# A minibinder against a protein-glutamate methylesterase

The starting design was an 82-residue minibinder that rested its third and fourth helices, and the loop between them, against a protein-glutamate methylesterase from Sphingomonadaceae. All structures and binding effects here came from computation, not measurement.

Target sequence: MFFHSLPPKIGVPILVTQHLPPAFMSVFARQLGSAALRPCWVAENGMKLEADQVFVAPGEKHLSVERREDGTYARLSSRPARSGCCPSVDPMFDSAAREFGAGALGVVLTGMGRDGADGAAKLVACGGAVIAQDEDSSAVWGMPRAVTDAGLIAASGSPGELADLVAQRLERD

Starting binder sequence: SREIVLEELRKAQRILEGVDPEEFTPEGVVEKLAPGAEVLLENAGPEVTFSIREVFLNPPPQYTLEDYRDAVADLIRFFERQ

The predicted pose of the binder on its target:
């Protein structure tokens, strides 16, 4: 739902962390690419993160972002995350906050547990924004609840409403 | 099958209620929940497939028993509204 509602060109790469077994990540990426109507990859270390493409954290590694002189690149790590999840949202959000500051936008959708709340706090502290899926639309309202209850979100809504907010934030006129 | 999904989710809820918190391991819970996962994936529809896989097939090491109980309760409420 969320990716179906995004405009095909938003001018930025999209990074996705989903808690899934490693064996399912390529299936997930393929289904996500079909839904988003844009190229979707299981990220590899050092992969260039092109605008208007989707990059999924592989199983058993965290996906982070690194800026270089000539662009933005994926960085993978097996270092344990505070949440205990792997892949974990927290390192992804941490790196986005560090590299993009106020230009970073975090979207927290349905999910189990509290992974992402610490990274969301860093996004907000650096001037970025976090939005989260509301309870009524969430199959599992764990991760969105954690950021909502912490007072970290700028807005909440259904997946379609969140996609509209992303598009609005990224519009140039 | 909404009713088939709800029946399997209620079985999962009963299994989780029977888990002794001091004996809880994520691996043990996944083992107990896995028999129902296939039925859920066949009947739940595409919008919740990854939520079901997260709860029933791939728990991170840091999920607590309460996280599992909350997730199954959320799924039951979600399908009751359908």

On binder helix 3, Phe50 and Arg53 covered a hydrophobic patch formed by target Leu20, Phe24 and Phe28. Binder Glu54 and Tyr63 hydrogen-bonded to target His19 and the backbone of target Met112, a residue also enclosed by binder Val55, Tyr68 and Ala71. Helix 4 ran along the target stretch from Glu135 to Trp141.

Each step mutated the best design so far, initially this one.

## Step 1: Leu75Val + Phe78Tyr

Relative to the starting design, Leu75Val + Phe78Tyr weakened the predicted association. On helix 4, Leu75 had lain against target Ala139 and Val140, with a backbone hydrogen bond to Ala139, while binder Phe78 covered target Ser138 and Ala139.

The variant could not be placed reliably, so contacts could not show whether the shorter, less helix-friendly valine or the added hydroxyl was responsible. Neither was kept.

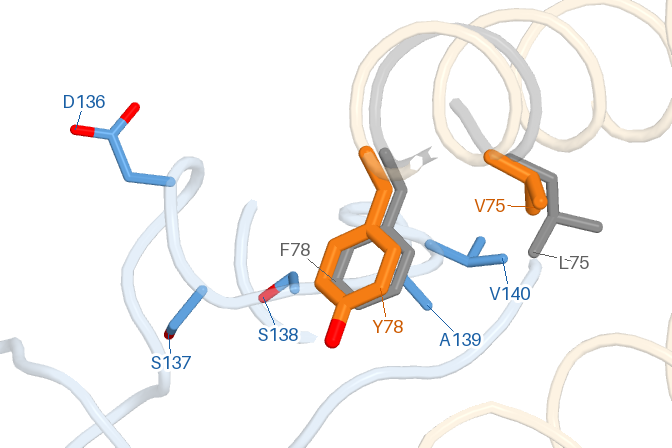
Leu75Val + Phe78Tyr, with old side chains in gray, new ones in orange and target Asp136 through Val140 in blue. Dashes in these pictures mark polar contacts in a single prediction; the text follows the consensus of the predictions, so the two can differ.

## Step 2: Gln62Gly

Set against the starting design, the Gln62Gly variant was indistinguishable in predicted binding. In the binder loop, glutamine had rested on target Ser83 and Gly84, whereas glycine only grazed Ser83. Binder Pro60 now met target His19 and binder Tyr63 met target Cys85, perhaps offsetting the loss. The starting design was retained.

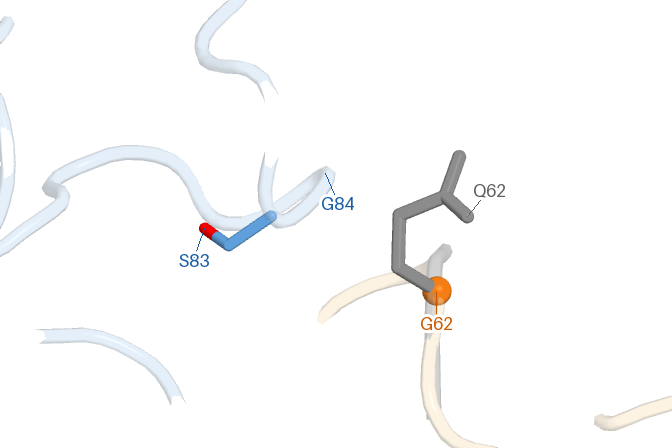
Gln62Gly beside target Ser83 and Gly84.

## Step 3: Arg53Ile

Once Arg53Ile was made, the binder was predicted to grip the target more tightly than the starting design did. From helix 3, arginine had contacted only target Phe24; isoleucine also reached Leu20 and Pro21. Nearby, binder Phe50 gained target Val27 and Gln31.

A compact hydrocarbon side chain probably suited this nonpolar patch better than a long, charged one, which is costly to withdraw from water. This became the best design so far.

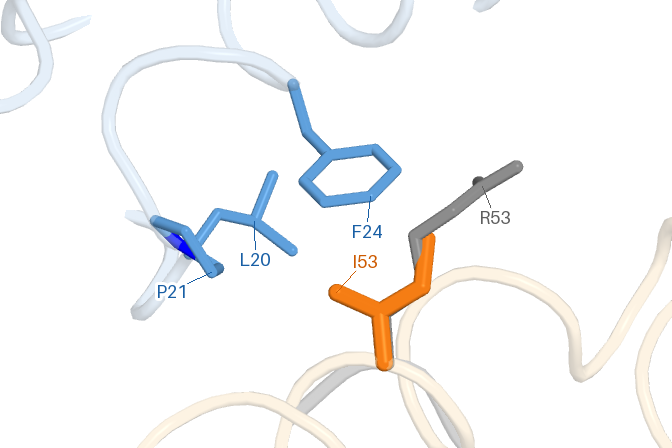
Arg53Ile with target Leu20, Pro21 and Phe24.

## Step 4: Thr49Gln + Pro60Leu

Variant Thr49Gln + Pro60Leu behaved as an improved binder in the predictions. Neither original residue had made a lasting target contact. Now Gln49, on helix 3, hydrogen-bonded to target Gln31, and Leu60, in the binder loop, leaned on target His19.

Longer side chains plausibly bridged gaps at the interface margins, although the benefit could not be assigned to either alone. Both were carried forward.

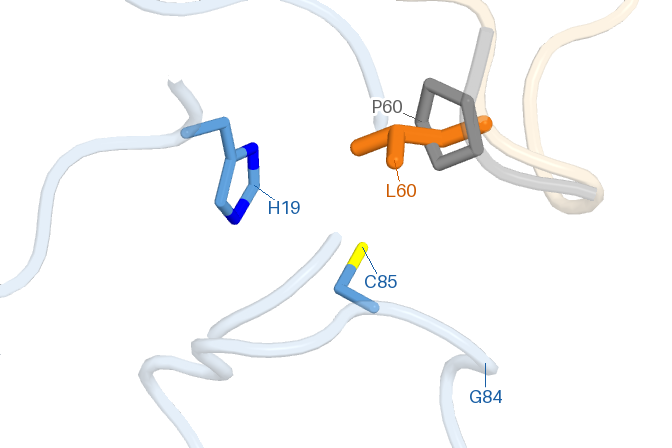
Pro60Leu near target His19, Gly84 and Cys85.

## Step 5: Glu54Arg

Relative to the best design so far, Glu54Arg weakened the computed association. This helix 3 glutamate had nestled against target His19 and Met112, hydrogen-bonding to the histidine and to the methionine's backbone. Arginine still touched His19 but bonded to target Gln18 instead and lost Met112, while binder Asn58 gained a bond to the target's His19 backbone.

Arginine's side chain donates hydrogen bonds, so it probably could not replace glutamate as an acceptor. Glu54 stayed.

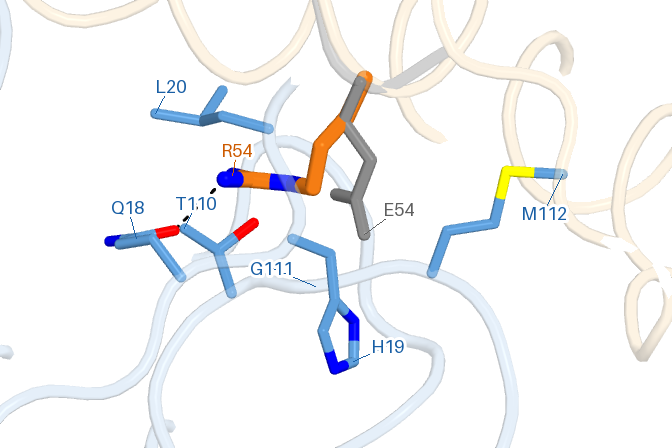
Glu54Arg among target Gln18, His19, Gly111 and Met112.

## Step 6: Phe50Tyr

Set against the best design so far, Phe50Tyr showed much the same predicted binding. On helix 3, phenylalanine had contacted target Leu20, Val27, Phe28 and Gln31. Tyrosine lost Val27, kept the others and added a hydrogen bond to Gln31.

A new hydrogen bond may only repay the cost of stripping water from its partners, which could explain the even trade. The mutation was not adopted.

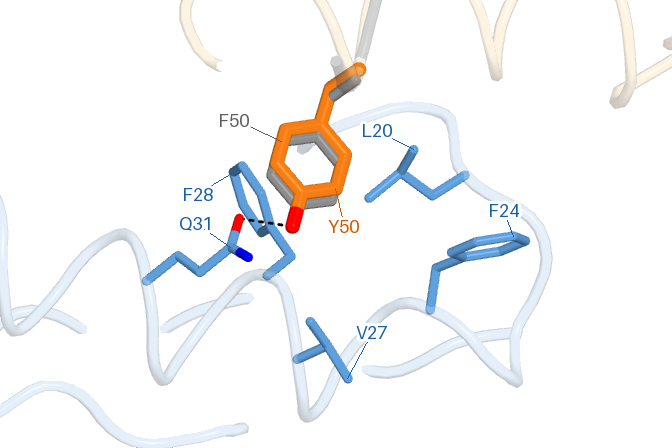
Phe50Tyr with target Leu20, Phe24, Val27, Phe28 and Gln31.

## Step 7: Ile53Trp + Arg81Tyr

With Ile53Trp + Arg81Tyr in place, the binder was expected to grip more loosely than the best design so far. Tryptophan kept target Leu20 and Phe24 but exchanged Pro21 for Val27, which binder Phe50 lost. On helix 4, Arg81 had formed a salt bridge with target Asp136 and a hydrogen bond to its backbone. Tyrosine found no stable partner, although binder Arg77 settled against target Glu135.

Crowding by the large indole, loss of the charge pair, or both could have been responsible. Both mutations were dropped.

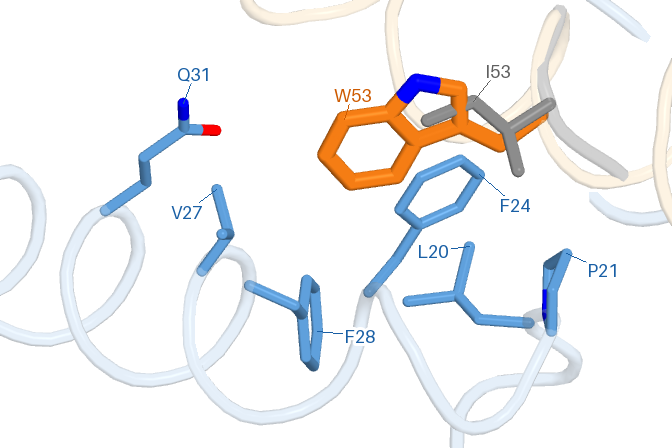
Ile53Trp with target Leu20, Pro21, Phe24 and Val27.

## Step 8: Gln62Gly

Variant Gln62Gly was modelled as a better binder than the best design so far. Glutamine had contacted target Ser83 and Cys85, while glycine merely brushed Ser83 and Gly84. Binder Asp67 gained target Gly113, and binder Phe50 lost target Val27.

This mutation had been neutral in step 2, before positions 49, 53 and 60 changed. With the binder's Pro60 replaced, glycine's flexibility may have let the loop and helix 4 settle differently, though the contacts did not establish this. Gly62 was carried forward.

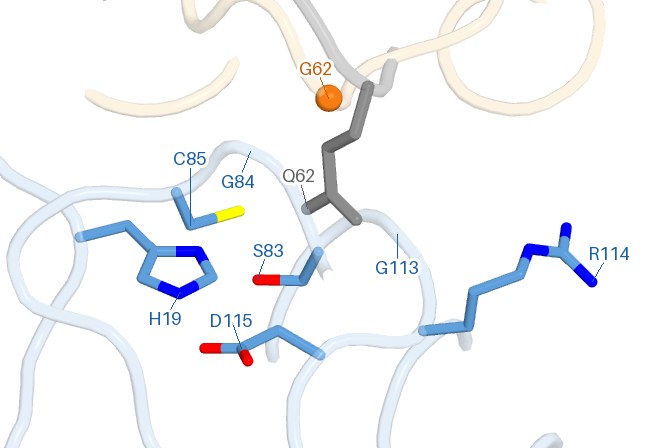
Gln62Gly near target Ser83, Gly84, Cys85 and Gly113.

## Step 9: Leu57Phe + Ala71Leu

Relative to the best design so far, Leu57Phe + Ala71Leu greatly weakened the predicted association. Leu57, on helix 3, had only skimmed target Pro21, but Ala71, on helix 4, had sat against target Met112 and Val140.

No trustworthy arrangement of the complex emerged. Leucine may have overfilled the alanine's space, but the bulkier phenylalanine could also have interfered. Neither was retained.

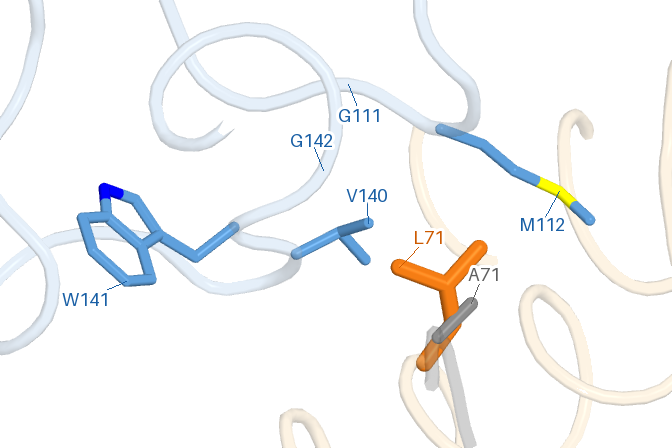
Ala71Leu beside target Met112, Val140 and Trp141.

## Step 10: Tyr68Val + Phe78His

Set against the best design so far, Tyr68Val + Phe78His had inferior predicted binding. Both positions lay on helix 4. Valine preserved tyrosine's contact with target Met112, although binder Asp67 lost its own. Histidine kept target Ala139 but gave up Ser138.

A smaller side chain and a more polar ring probably covered the target less well, with their separate effects unresolved. The pair was discarded.

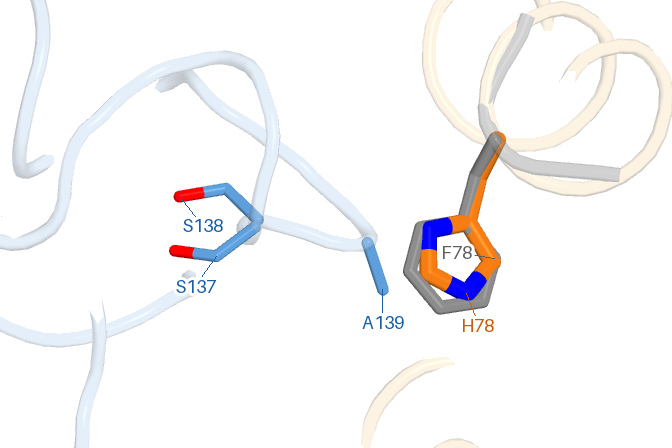
Phe78His with target Ser137, Ser138 and Ala139.

## Step 11: Ala71Ser + Phe78Gln

Once Ala71Ser + Phe78Gln was introduced, the modelled grip was looser than that of the best design so far. Serine still touched target Met112 and Val140. Glutamine still touched target Ser138 and Ala139, and added hydrogen bonds to the backbones of Asp136 and Ser138. However, binder Leu75 lost its backbone bond to target Ala139.

The new bonds apparently did not repay that loss or the cost of burying polar groups. Neither mutation was kept.

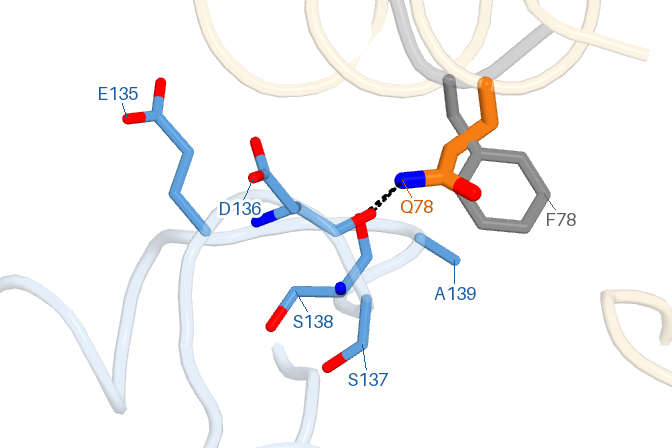
Phe78Gln alongside target Glu135 through Ala139.

## Step 12: Glu54Leu + Asn58Leu

Variant Glu54Leu + Asn58Leu behaved as a compromised binder in the predictions. Binder Leu54 kept target Met112 but lost His19, Gly111 and glutamate's hydrogen bonds. In the binder loop, position 58 shifted from target Leu20 and Pro21 to Pro21 and Phe24.

Other contacts rearranged too: binder Phe50 traded target Phe28 and Gln31 for Gln18, and binder Ile53 lost target Leu20. Removing the polar side chains may have let helix 3 slip. The pair was rejected.

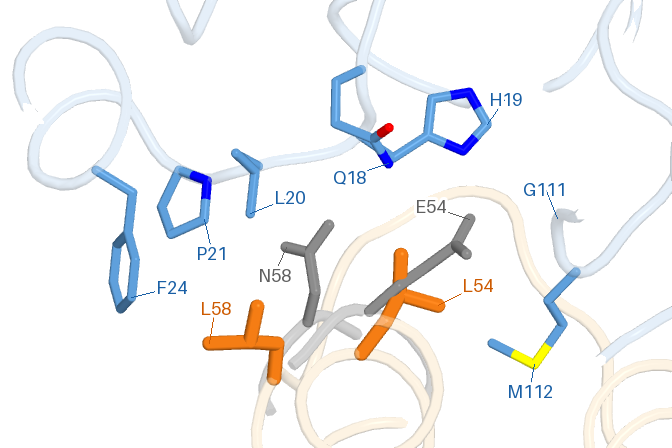
Glu54Leu + Asn58Leu with target His19, Pro21, Phe24 and Met112.

## Step 13: Glu54Arg + Arg81Tyr

Relative to the best design so far, Glu54Arg + Arg81Tyr weakened the modelled association. Binder Arg54 bonded to target Gln18 and the His19 backbone, abandoning Gly111 and Met112. Binder Tyr81 again failed to replace arginine's hold on target Asp136.

Glu54Arg alone had been unfavorable in step 5, so this result did not establish a separate penalty for Arg81Tyr. Neither was adopted.

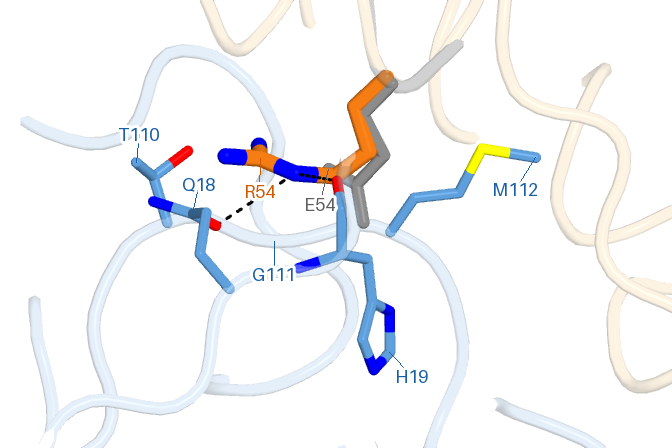
Glu54Arg near target Gln18, His19 and Thr110 through Met112.

## Step 14: Glu54Gln

Set against the best design so far, Glu54Gln was indistinguishable in computed binding. Glutamine reproduced glutamate's contacts with target His19, Gly111 and Met112, including the hydrogen bonds, although binder Asp67 lost touch with that methionine.

Together with the arginine and leucine variants, this suggested that shape and an accepting oxygen mattered more than negative charge. Glu54 remained.

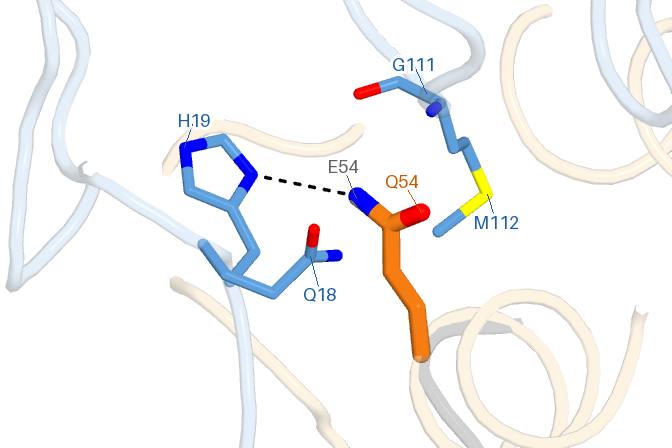
Glu54Gln with target Gln18, His19, Gly111 and Met112.

## Step 15: Ser51Ala + Gly62Gln

After Ser51Ala + Gly62Gln, the binder was predicted to grip more loosely than the best design so far. On helix 3, serine had lightly touched target Thr110, Ala139 and Val140; alanine grazed only Ala139 and Val140. The restored glutamine regained target Ser83 and Cys85, but binder Glu54 lost target Gly111, and target Gly113 passed from binder Asp67 to Tyr63.

This was consistent with undoing step 8, although Ser51Ala may have contributed. Neither was kept.

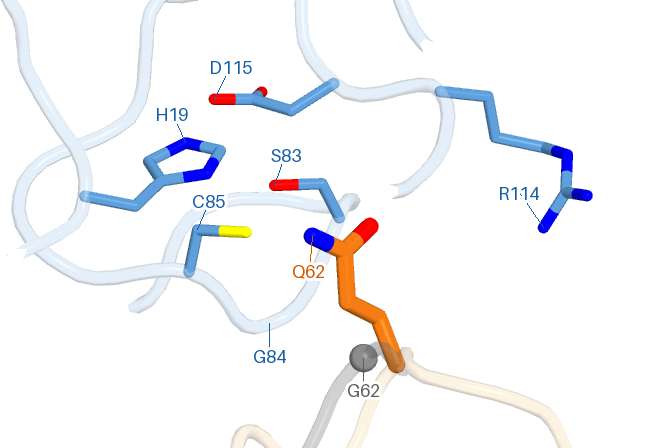
Gly62Gln beside target Ser83, Gly84 and Cys85.

## The final design

The overall best was the step 8 design, carrying Thr49Gln + Arg53Ile + Pro60Leu + Gln62Gly. It was predicted to bind far better than the start, and its interface was modelled with confidence.

Final binder sequence: SREIVLEELRKAQRILEGVDPEEFTPEGVVEKLAPGAEVLLENAGPEVQFSIIEVFLNPLPGYTLEDYRDAVADLIRFFERQ

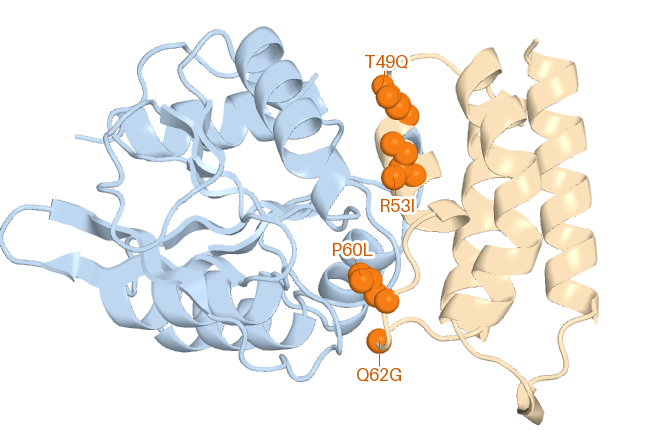
The final complex, with the target in pale blue, the binder in pale orange and side chains that differ from the start as orange spheres.

## What this target wanted from a binder

At the target's Leu20, Pro21, Phe24 and Phe28 patch, the predictions favored an aromatic ring at binder position 50 and compact, hydrophobic isoleucine at 53. At target His19 and Met112, they favored glutamate or glutamine at binder position 54, accompanied by Val55, Tyr63 and Tyr68. Binder Leu60 and Gln49 helped as a pair, though only Leu60 held steady contacts in the final interface, and Gly62 helped only after the earlier gains.

On helix 4, the favored design kept small Ala71 against target Met112 and Val140, hydrophobic Leu75 and Phe78 around target Ala139, and Arg81 beside target Asp136. The evidence for these came only from paired mutations. The predictions argued most directly against arginine at binder position 54, and more tentatively against leucine there, tryptophan at 53, extra bulk or polarity at 71, and more polar replacements at 78.